Biochemist: The target is a terminase-like family protein from Alphaproteobacteria.

Target sequence: MPFDALHDWCVGLERDLDPVARLSHWIGHAPDPWQVEAFTTQASEIALRVGRQAGKTSVLAARAVEELHVPDSLTICVAPAERQAKIIAREIGQQLRRTDLVITRSTLTELEMSNGARAVALPSTSDTIRGYPSVALLIIDECAFLQGENGGEDLISGVLPMLTKDGQVFFSSTPAGKNNYFARLFLDAKHGDGIHRIVVRGTDIPRLAEKVERMRRTLSATKFRQEIEVEMLADGQAYFDLSIIEQATSTTEVAICPKL

Starting binder: SEMDAIEAAFARMSLEDQKNFIRILIEGHSKSNGFNIELYVSKSSLRARIAKYEEDIKDPSFSQMQKMAARYAIEIDKERLKELE

Folding the sequences together gives this model.
Amino acid sequence: MPFDALHDWCVGLERDLDPVARLSHWIGHAPDPWQVEAFTTQASEIALRVGRQAGKTSVLAARAVEELHVPDSLTICVAPAERQAKIIAREIGQQLRRTDLVITRSTLTELEMSNGARAVALPSTSDTIRGYPSVALLIIDECAFLQGENGGEDLISGVLPMLTKDGQVFFSSTPAGKNNYFARLFLDAKHGDGIHRIVVRGTDIPRLAEKVERMRRTLSATKFRQEIEVEMLADGQAYFDLSIIEQATSTTEVAICPKL
Amino acid sequence: SEMDAIEAAFARMSLEDQKNFIRILIEGHSKSNGFNIELYVSKSSLRARIAKYEEDIKDPSFSQMQKMAARYAIEIDKERLKELE
């Protein structure tokens, strides 16, 4: 094409100016409308109740990559287990390859940019979580599966004060019954209209139709309702995600029902 | 190179033509792709991008096209900030 260099230059500038363009580039495909909504929300608190494999990790990683452009900023990602925390850290690292940001330090759980920005991924059991001041972005992944008092409320109440004045927190999960902090973001009126709630069933996403039908045949009906349709089941019916248990134990030797 | 030739032609334009060239390229490209350049992610990322572009304008290693694009980006991002504040 006779203006390839000019075209490439325009694409680069468009990514700087249009957050949808850079989101698409970072995640590697055109974003769904809910992903654009999550990426560009101005709410201080965002709750993503979105089906498994719908792209929650991708958009959360992109939001972290955006924050890493801010010099000296701090992003903290919390997940129930270390293995889950590493998943979002790996995704952030992959997306950073599609930016001009320079990584100056990289561990399994921490990335530091040449501009001083940092992203730290920690399991919910980490003793160091509460030692971080001035957090610009807080991501609590698999929030419905947090361990501890009141379904993760003790941890969350300890970490929310770490946010800066304009900081954002993303609560992301499939549901796990109604008796946990994540469920209360949707059910308890005291949270009110201040939370930006995004609810997306896997069955509502056309690009996933084939995967969703395959999962309908392979998952139990209860697990399909919880993980794909994101239904908040009664607590006695809630299905605990056995893959989270495997990741939390750092082994796969736990006896797991093969009938999934 | 093709970009060197484009930069040379750009440098011969009047200031007004340079501004219009950058604006037309970016706004036309964004509209034809269907993206909305009025969206933004956060105040802090807007401020960081403005500060970066303000430094780029001062850097003599950047081309005149790069500097004019930085000026355009600053205008856009400052307008976004006014709507927030």

Structural biologist: All structures and outcomes here are computed, and none has been confirmed by experiment.

Biochemist: What do the binder mutations F35→Y and Y40→N do?

Structural biologist: Predicted affinity is lower than for the starting design, which remains the running best. Both positions lie in a binder loop. Y35 only grazes the target's D18, where phenylalanine rested, and the smaller N40 gives up tyrosine's packing and backbone hydrogen bond with the target's Q42. Either change could be responsible.

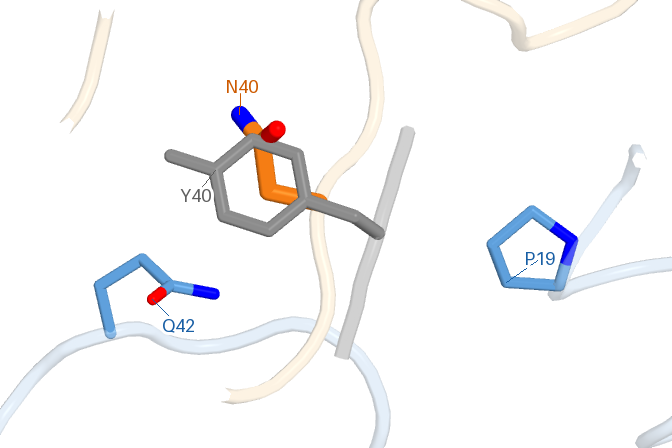
Binder mutation Y40→N near target P19 and Q42, with the old side chain gray, the new one orange and target residues blue. Each close-up shows one of several predicted models, with close polar atoms joined by dashes; the text counts only contacts that most of the models share.

Biochemist: And E2→L with Y40→R?

Structural biologist: This mutant comes out far behind in the prediction. In the binder's first helix, E2 hydrogen-bonds to the backbone of target F3, which a leucine side chain cannot do, and L2 leans on target P2 instead. R40 keeps little hold on the target's Q42. The two effects cannot be separated.

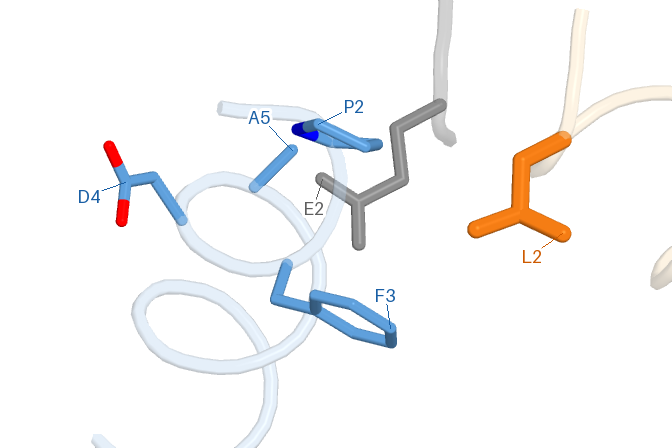
Binder mutation E2→L beside target P2, F3, D4 and A5.

Biochemist: What about E2→I with M65→A?

Structural biologist: It is less likely to bind, by the model. Isoleucine also trades the hydrogen bond to target F3 for contact with P2, so that polar link may matter. In the binder's fourth helix, A65 still touches the target's W9, but offers the large aromatic ring less nonpolar surface than methionine.

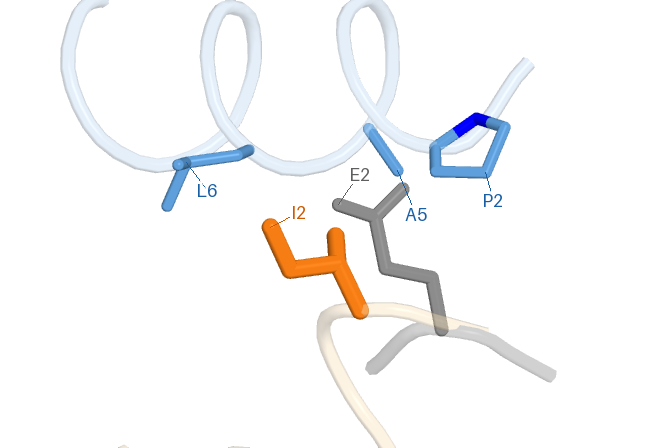
Binder mutation E2→I near target P2, A5 and L6, with the old binder overlaid on the new pose.

Biochemist: How does N33→Y with N36→M fare?

Structural biologist: The prediction is essentially unchanged, so neither is kept. In the binder's loop, position 33 exchanges a hydrogen bond to target E14 for nonpolar contact with target V20 and V36, perhaps an even trade. N36 only brushed the target's D18, and M36 finds no lasting partner.

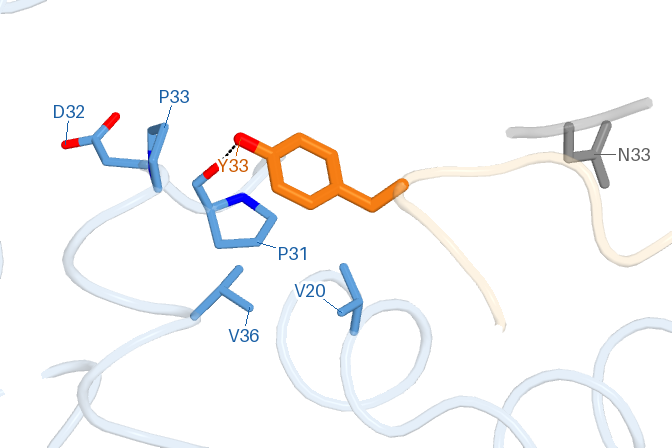
Binder mutation N33→Y near target V20, P33 and V36, with the old binder overlaid on the new pose.

Biochemist: Suppose we take M3→L and Y40→S.

Structural biologist: The calculation puts it about level with the running best, which stays. L3, in the first helix, lets go of target A5 and L6, and S40 loses tyrosine's grip on target Q42. Those contacts appear dispensable, so losing Y40's hold on Q42 probably doesn't explain the earlier setbacks by itself.

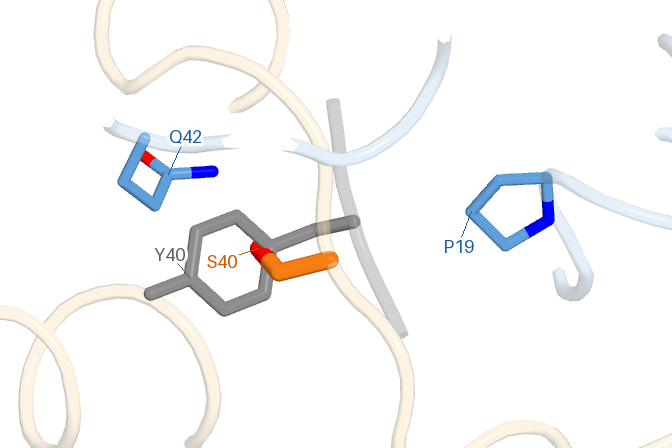
Binder mutation Y40→S near target P19 and Q42.

Biochemist: What happens with I22→L and S42→Y?

Structural biologist: The predicted effect is strongly negative. I22, in the binder's second helix, lay against target W9, while the loop residue S42 sat at the fringe of target Q42, R63 and E67. A bulky tyrosine might crowd that spot, but the mutant cannot be placed reliably, so the cause is uncertain.

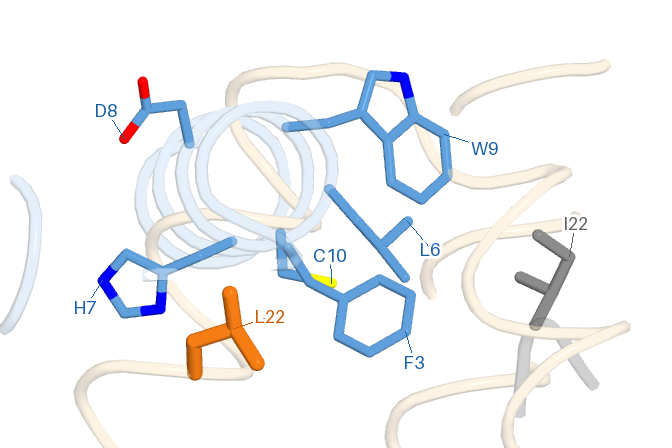
Binder mutation I22→L near target L6, W9 and C10, with the mutant overlaid on the earlier design's pose.

Biochemist: And I6→M together with S45→V?

Structural biologist: That pair is disfavored by the calculation. M6, in the first helix, keeps isoleucine's contact with target L6. In the third helix, V45 touches target E66 and V70 but lacks the hydroxyl that hydrogen-bonded to E66. Putting a nonpolar group beside that carboxylate is a plausible cost.

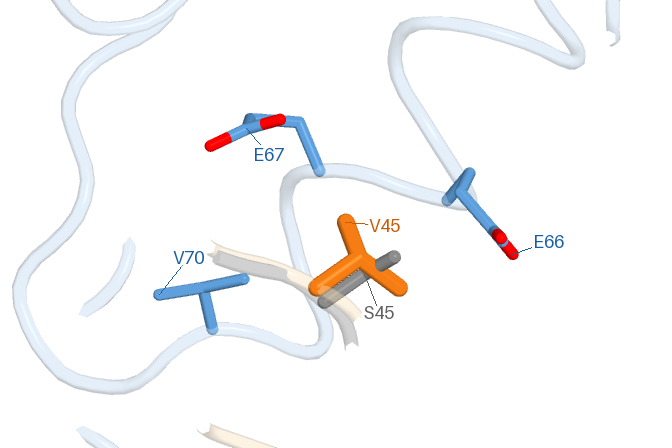
Binder mutation S45→V beside target E66, E67 and V70.

Biochemist: What about S45→K with R80→L?

Structural biologist: By the model, it is much less likely to bind, and no dependable bound arrangement emerges. Lysine could in principle pair with target E66, but may be too long for serine's place. In the fourth helix, leucine cannot reproduce R80's hydrogen bond to the backbone of target L17.

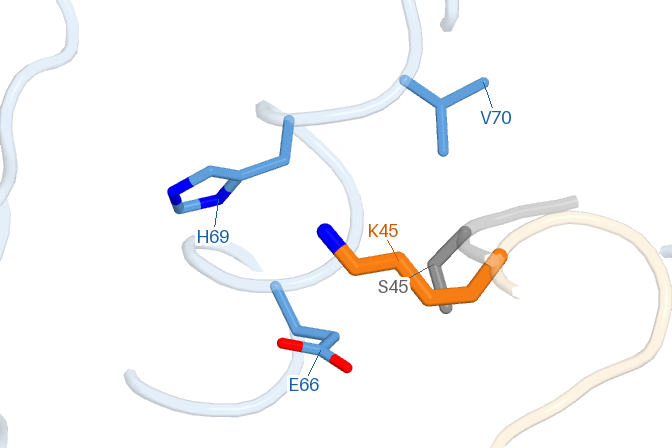
Binder mutation S45→K near target E66, H69 and V70.

Biochemist: How do I6→V and R80→Q compare?

Structural biologist: Predicted affinity hardly moves, and the running best stands. V6 shifts its nonpolar contact from target L6 to F3, while Q80 has no consistent partner. The bond to target L17 therefore seems expendable, which points suspicion toward K45 in the previous mutant without proving it.

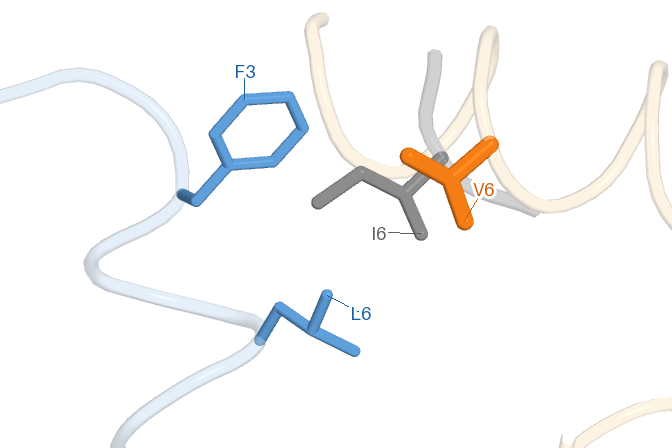
Binder mutation I6→V beside target F3 and L6.

Biochemist: What do H29→K and V41→M give?

Structural biologist: The mutant falls behind in the prediction. H29, in the second helix, touched target V11 and hydrogen-bonded to E14; lysine lies along C10 and E14 without that bond. In the loop, V41 nestled among target F39, R63 and E66, with its backbone bonded to Q42. The longer methionine keeps only E66 and reaches toward R22, suggesting a poorer fit.

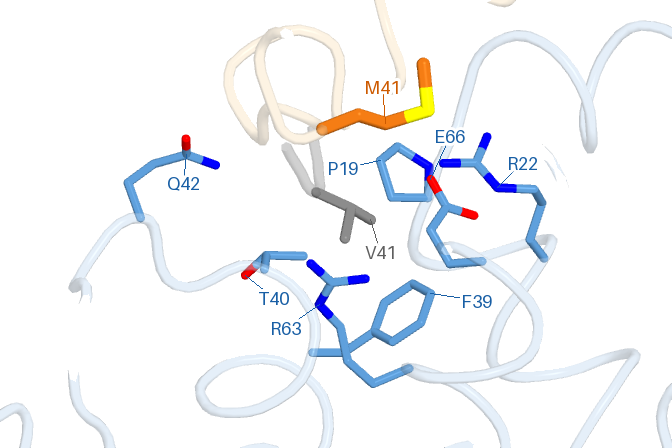
Binder mutation V41→M among target R22, F39, Q42, R63 and E66.

Biochemist: And I26→M with S44→R?

Structural biologist: Predicted affinity is higher, and this becomes the running best. In the second helix, flexible M26 extends isoleucine's contact with target L13 to C10 and E14. In the third, R44 replaces serine's hydrogen bond to target E67 with a salt bridge, stays against V70, and reaches the backbone of A136 and D166. Its length and charge seem to suit this spot despite the target's positive R63 nearby, though either mutation could supply the gain.

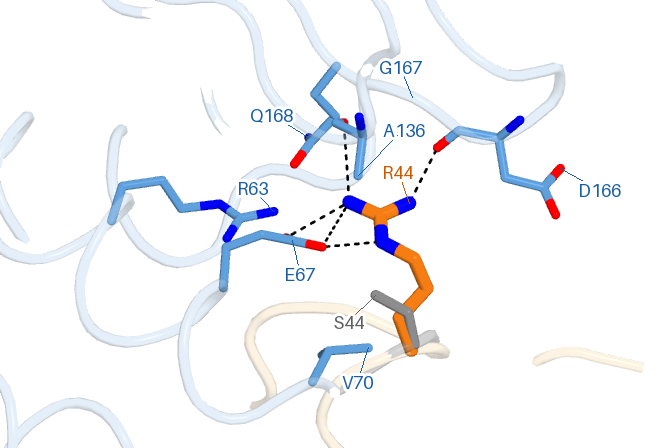
Binder mutation S44→R among target R63, E67, V70, A136 and D166.

Biochemist: From there, what about M26→F and I76→T?

Structural biologist: The calculation strongly disfavors them, so both are dropped, and the mutant has no trustworthy placement. A rigid ring may not fit where M26 lay along target C10, L13 and E14. Threonine also puts a polar group where I76, in the fourth helix, met the nonpolar target L17. Both explanations are tentative.

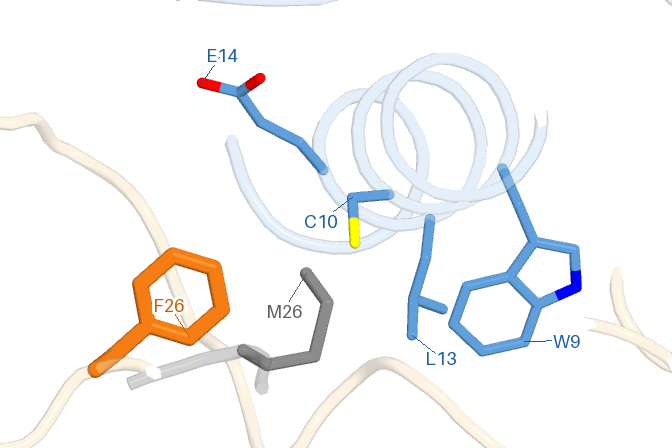
Binder mutation M26→F near target C10, L13 and E14, with the mutant overlaid on the earlier design's pose.

Biochemist: What is the result of M65→F with A69→G?

Structural biologist: The predicted effect is positive, and both are carried into the running best. In the fourth helix, F65 covers target L6 as well as W9, while G69 retains only a faint touch on W9 and L13. Binder I22 also loses contact with W9. Glycine may make room for the ring a turn away. More nonpolar bulk at 65 seems useful, consistent with the alanine mutant, but neither change appears alone.

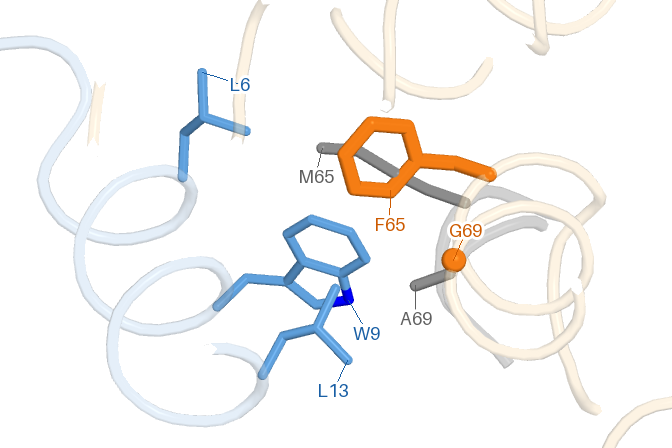
Binder mutations M65→F and A69→G beside target L6, W9 and L13.

Biochemist: How about H29→N and S45→H?

Structural biologist: This mutant lands far behind the running best in the prediction. N29 still hydrogen-bonds to target E14 and touches C10, but loses the ring's packing against V11 and E14. H45 keeps a hydrogen bond to target E66 and adds contact with H69. These changes don't readily explain so large a drop; shape may matter as much as hydrogen bonding.

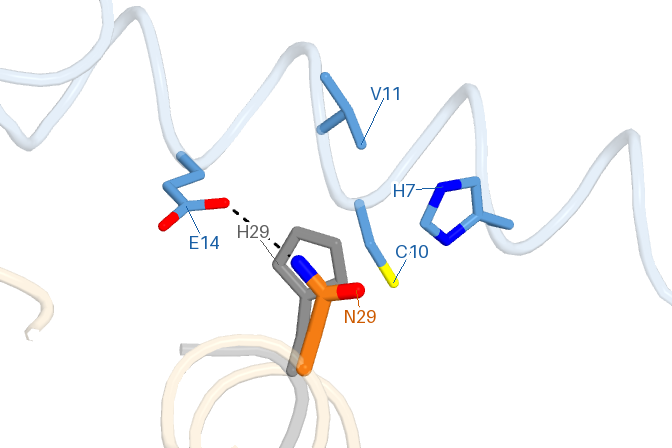
Binder mutation H29→N near target C10, V11 and E14.

Biochemist: And M3→A with R44→A?

Structural biologist: Predicted affinity is lower, and the running best is retained. A44 still touches target V70 but loses arginine's salt bridges to E67 and D166 and its bonds to the backbone of A136 and D166. A3 leaves target A5 and L6, and binder E2 disengages too. Since the leucine mutant tolerated losing M3's contacts, arginine is the likelier loss.

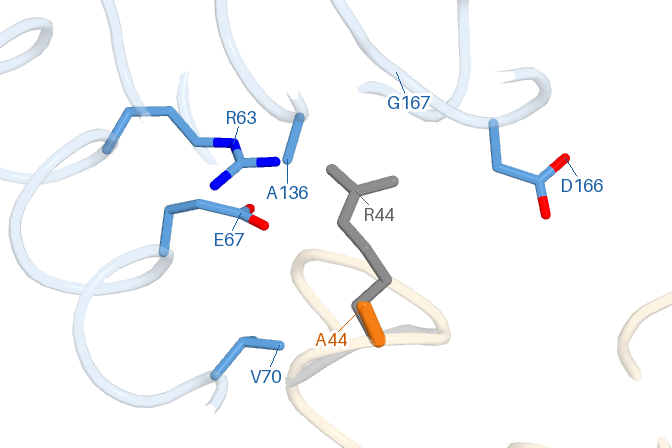
Binder mutation R44→A near target E67, V70, A136 and D166.

Biochemist: Which design is best overall?

Structural biologist: The one carrying I26→M, S44→R, M65→F and A69→G. It comes out far ahead of the start in the prediction, with a confidently modelled interface.

Its sequence: SEMDAIEAAFARMSLEDQKNFIRILMEGHSKSNGFNIELYVSKRSLRARIAKYEEDIKDPSFSQFQKMGARYAIEIDKERLKELE

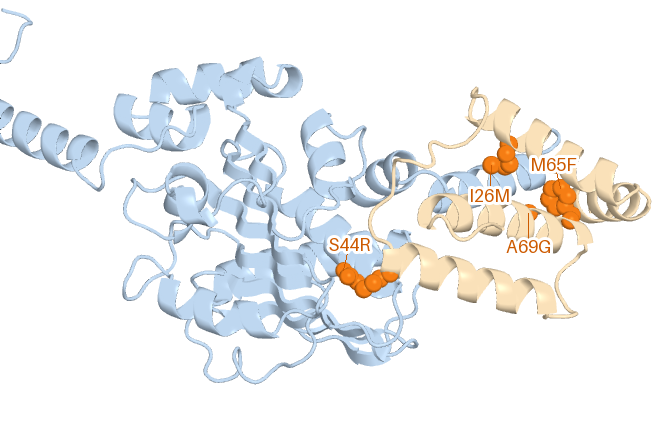
The final complex, with the target pale blue, the binder pale orange and side chains that differ from the start as orange spheres.

Biochemist: So what does this target want from a binder?

Structural biologist: The predictions favor nonpolar cover over the target helix bearing L6, W9, C10 and L13, supplied by binder L25, a flexible methionine at 26, and phenylalanine at 65 paired with glycine at 69. Binder Y72 and I76 cover target L17, and compact V41 fits among target F39, R63 and E66.

The target's acidic residues call for polar partners of suitable shape: histidine at binder position 29 for E14, a long, positive arginine at 44 for E67 and D166, and a small serine at 45 for E66. Binder R49 and Y53 hydrogen-bond to target D16, though neither is varied. Positions 3, 33, 36, 40 and 80 appear to tolerate some change.

The predictions discourage replacing binder H29 or S45, putting nonpolar residues at 2, shrinking 44 or 65 to alanine, and introducing rings at 26 or 42. Because every mutation comes paired with another, each of these preferences remains an inference.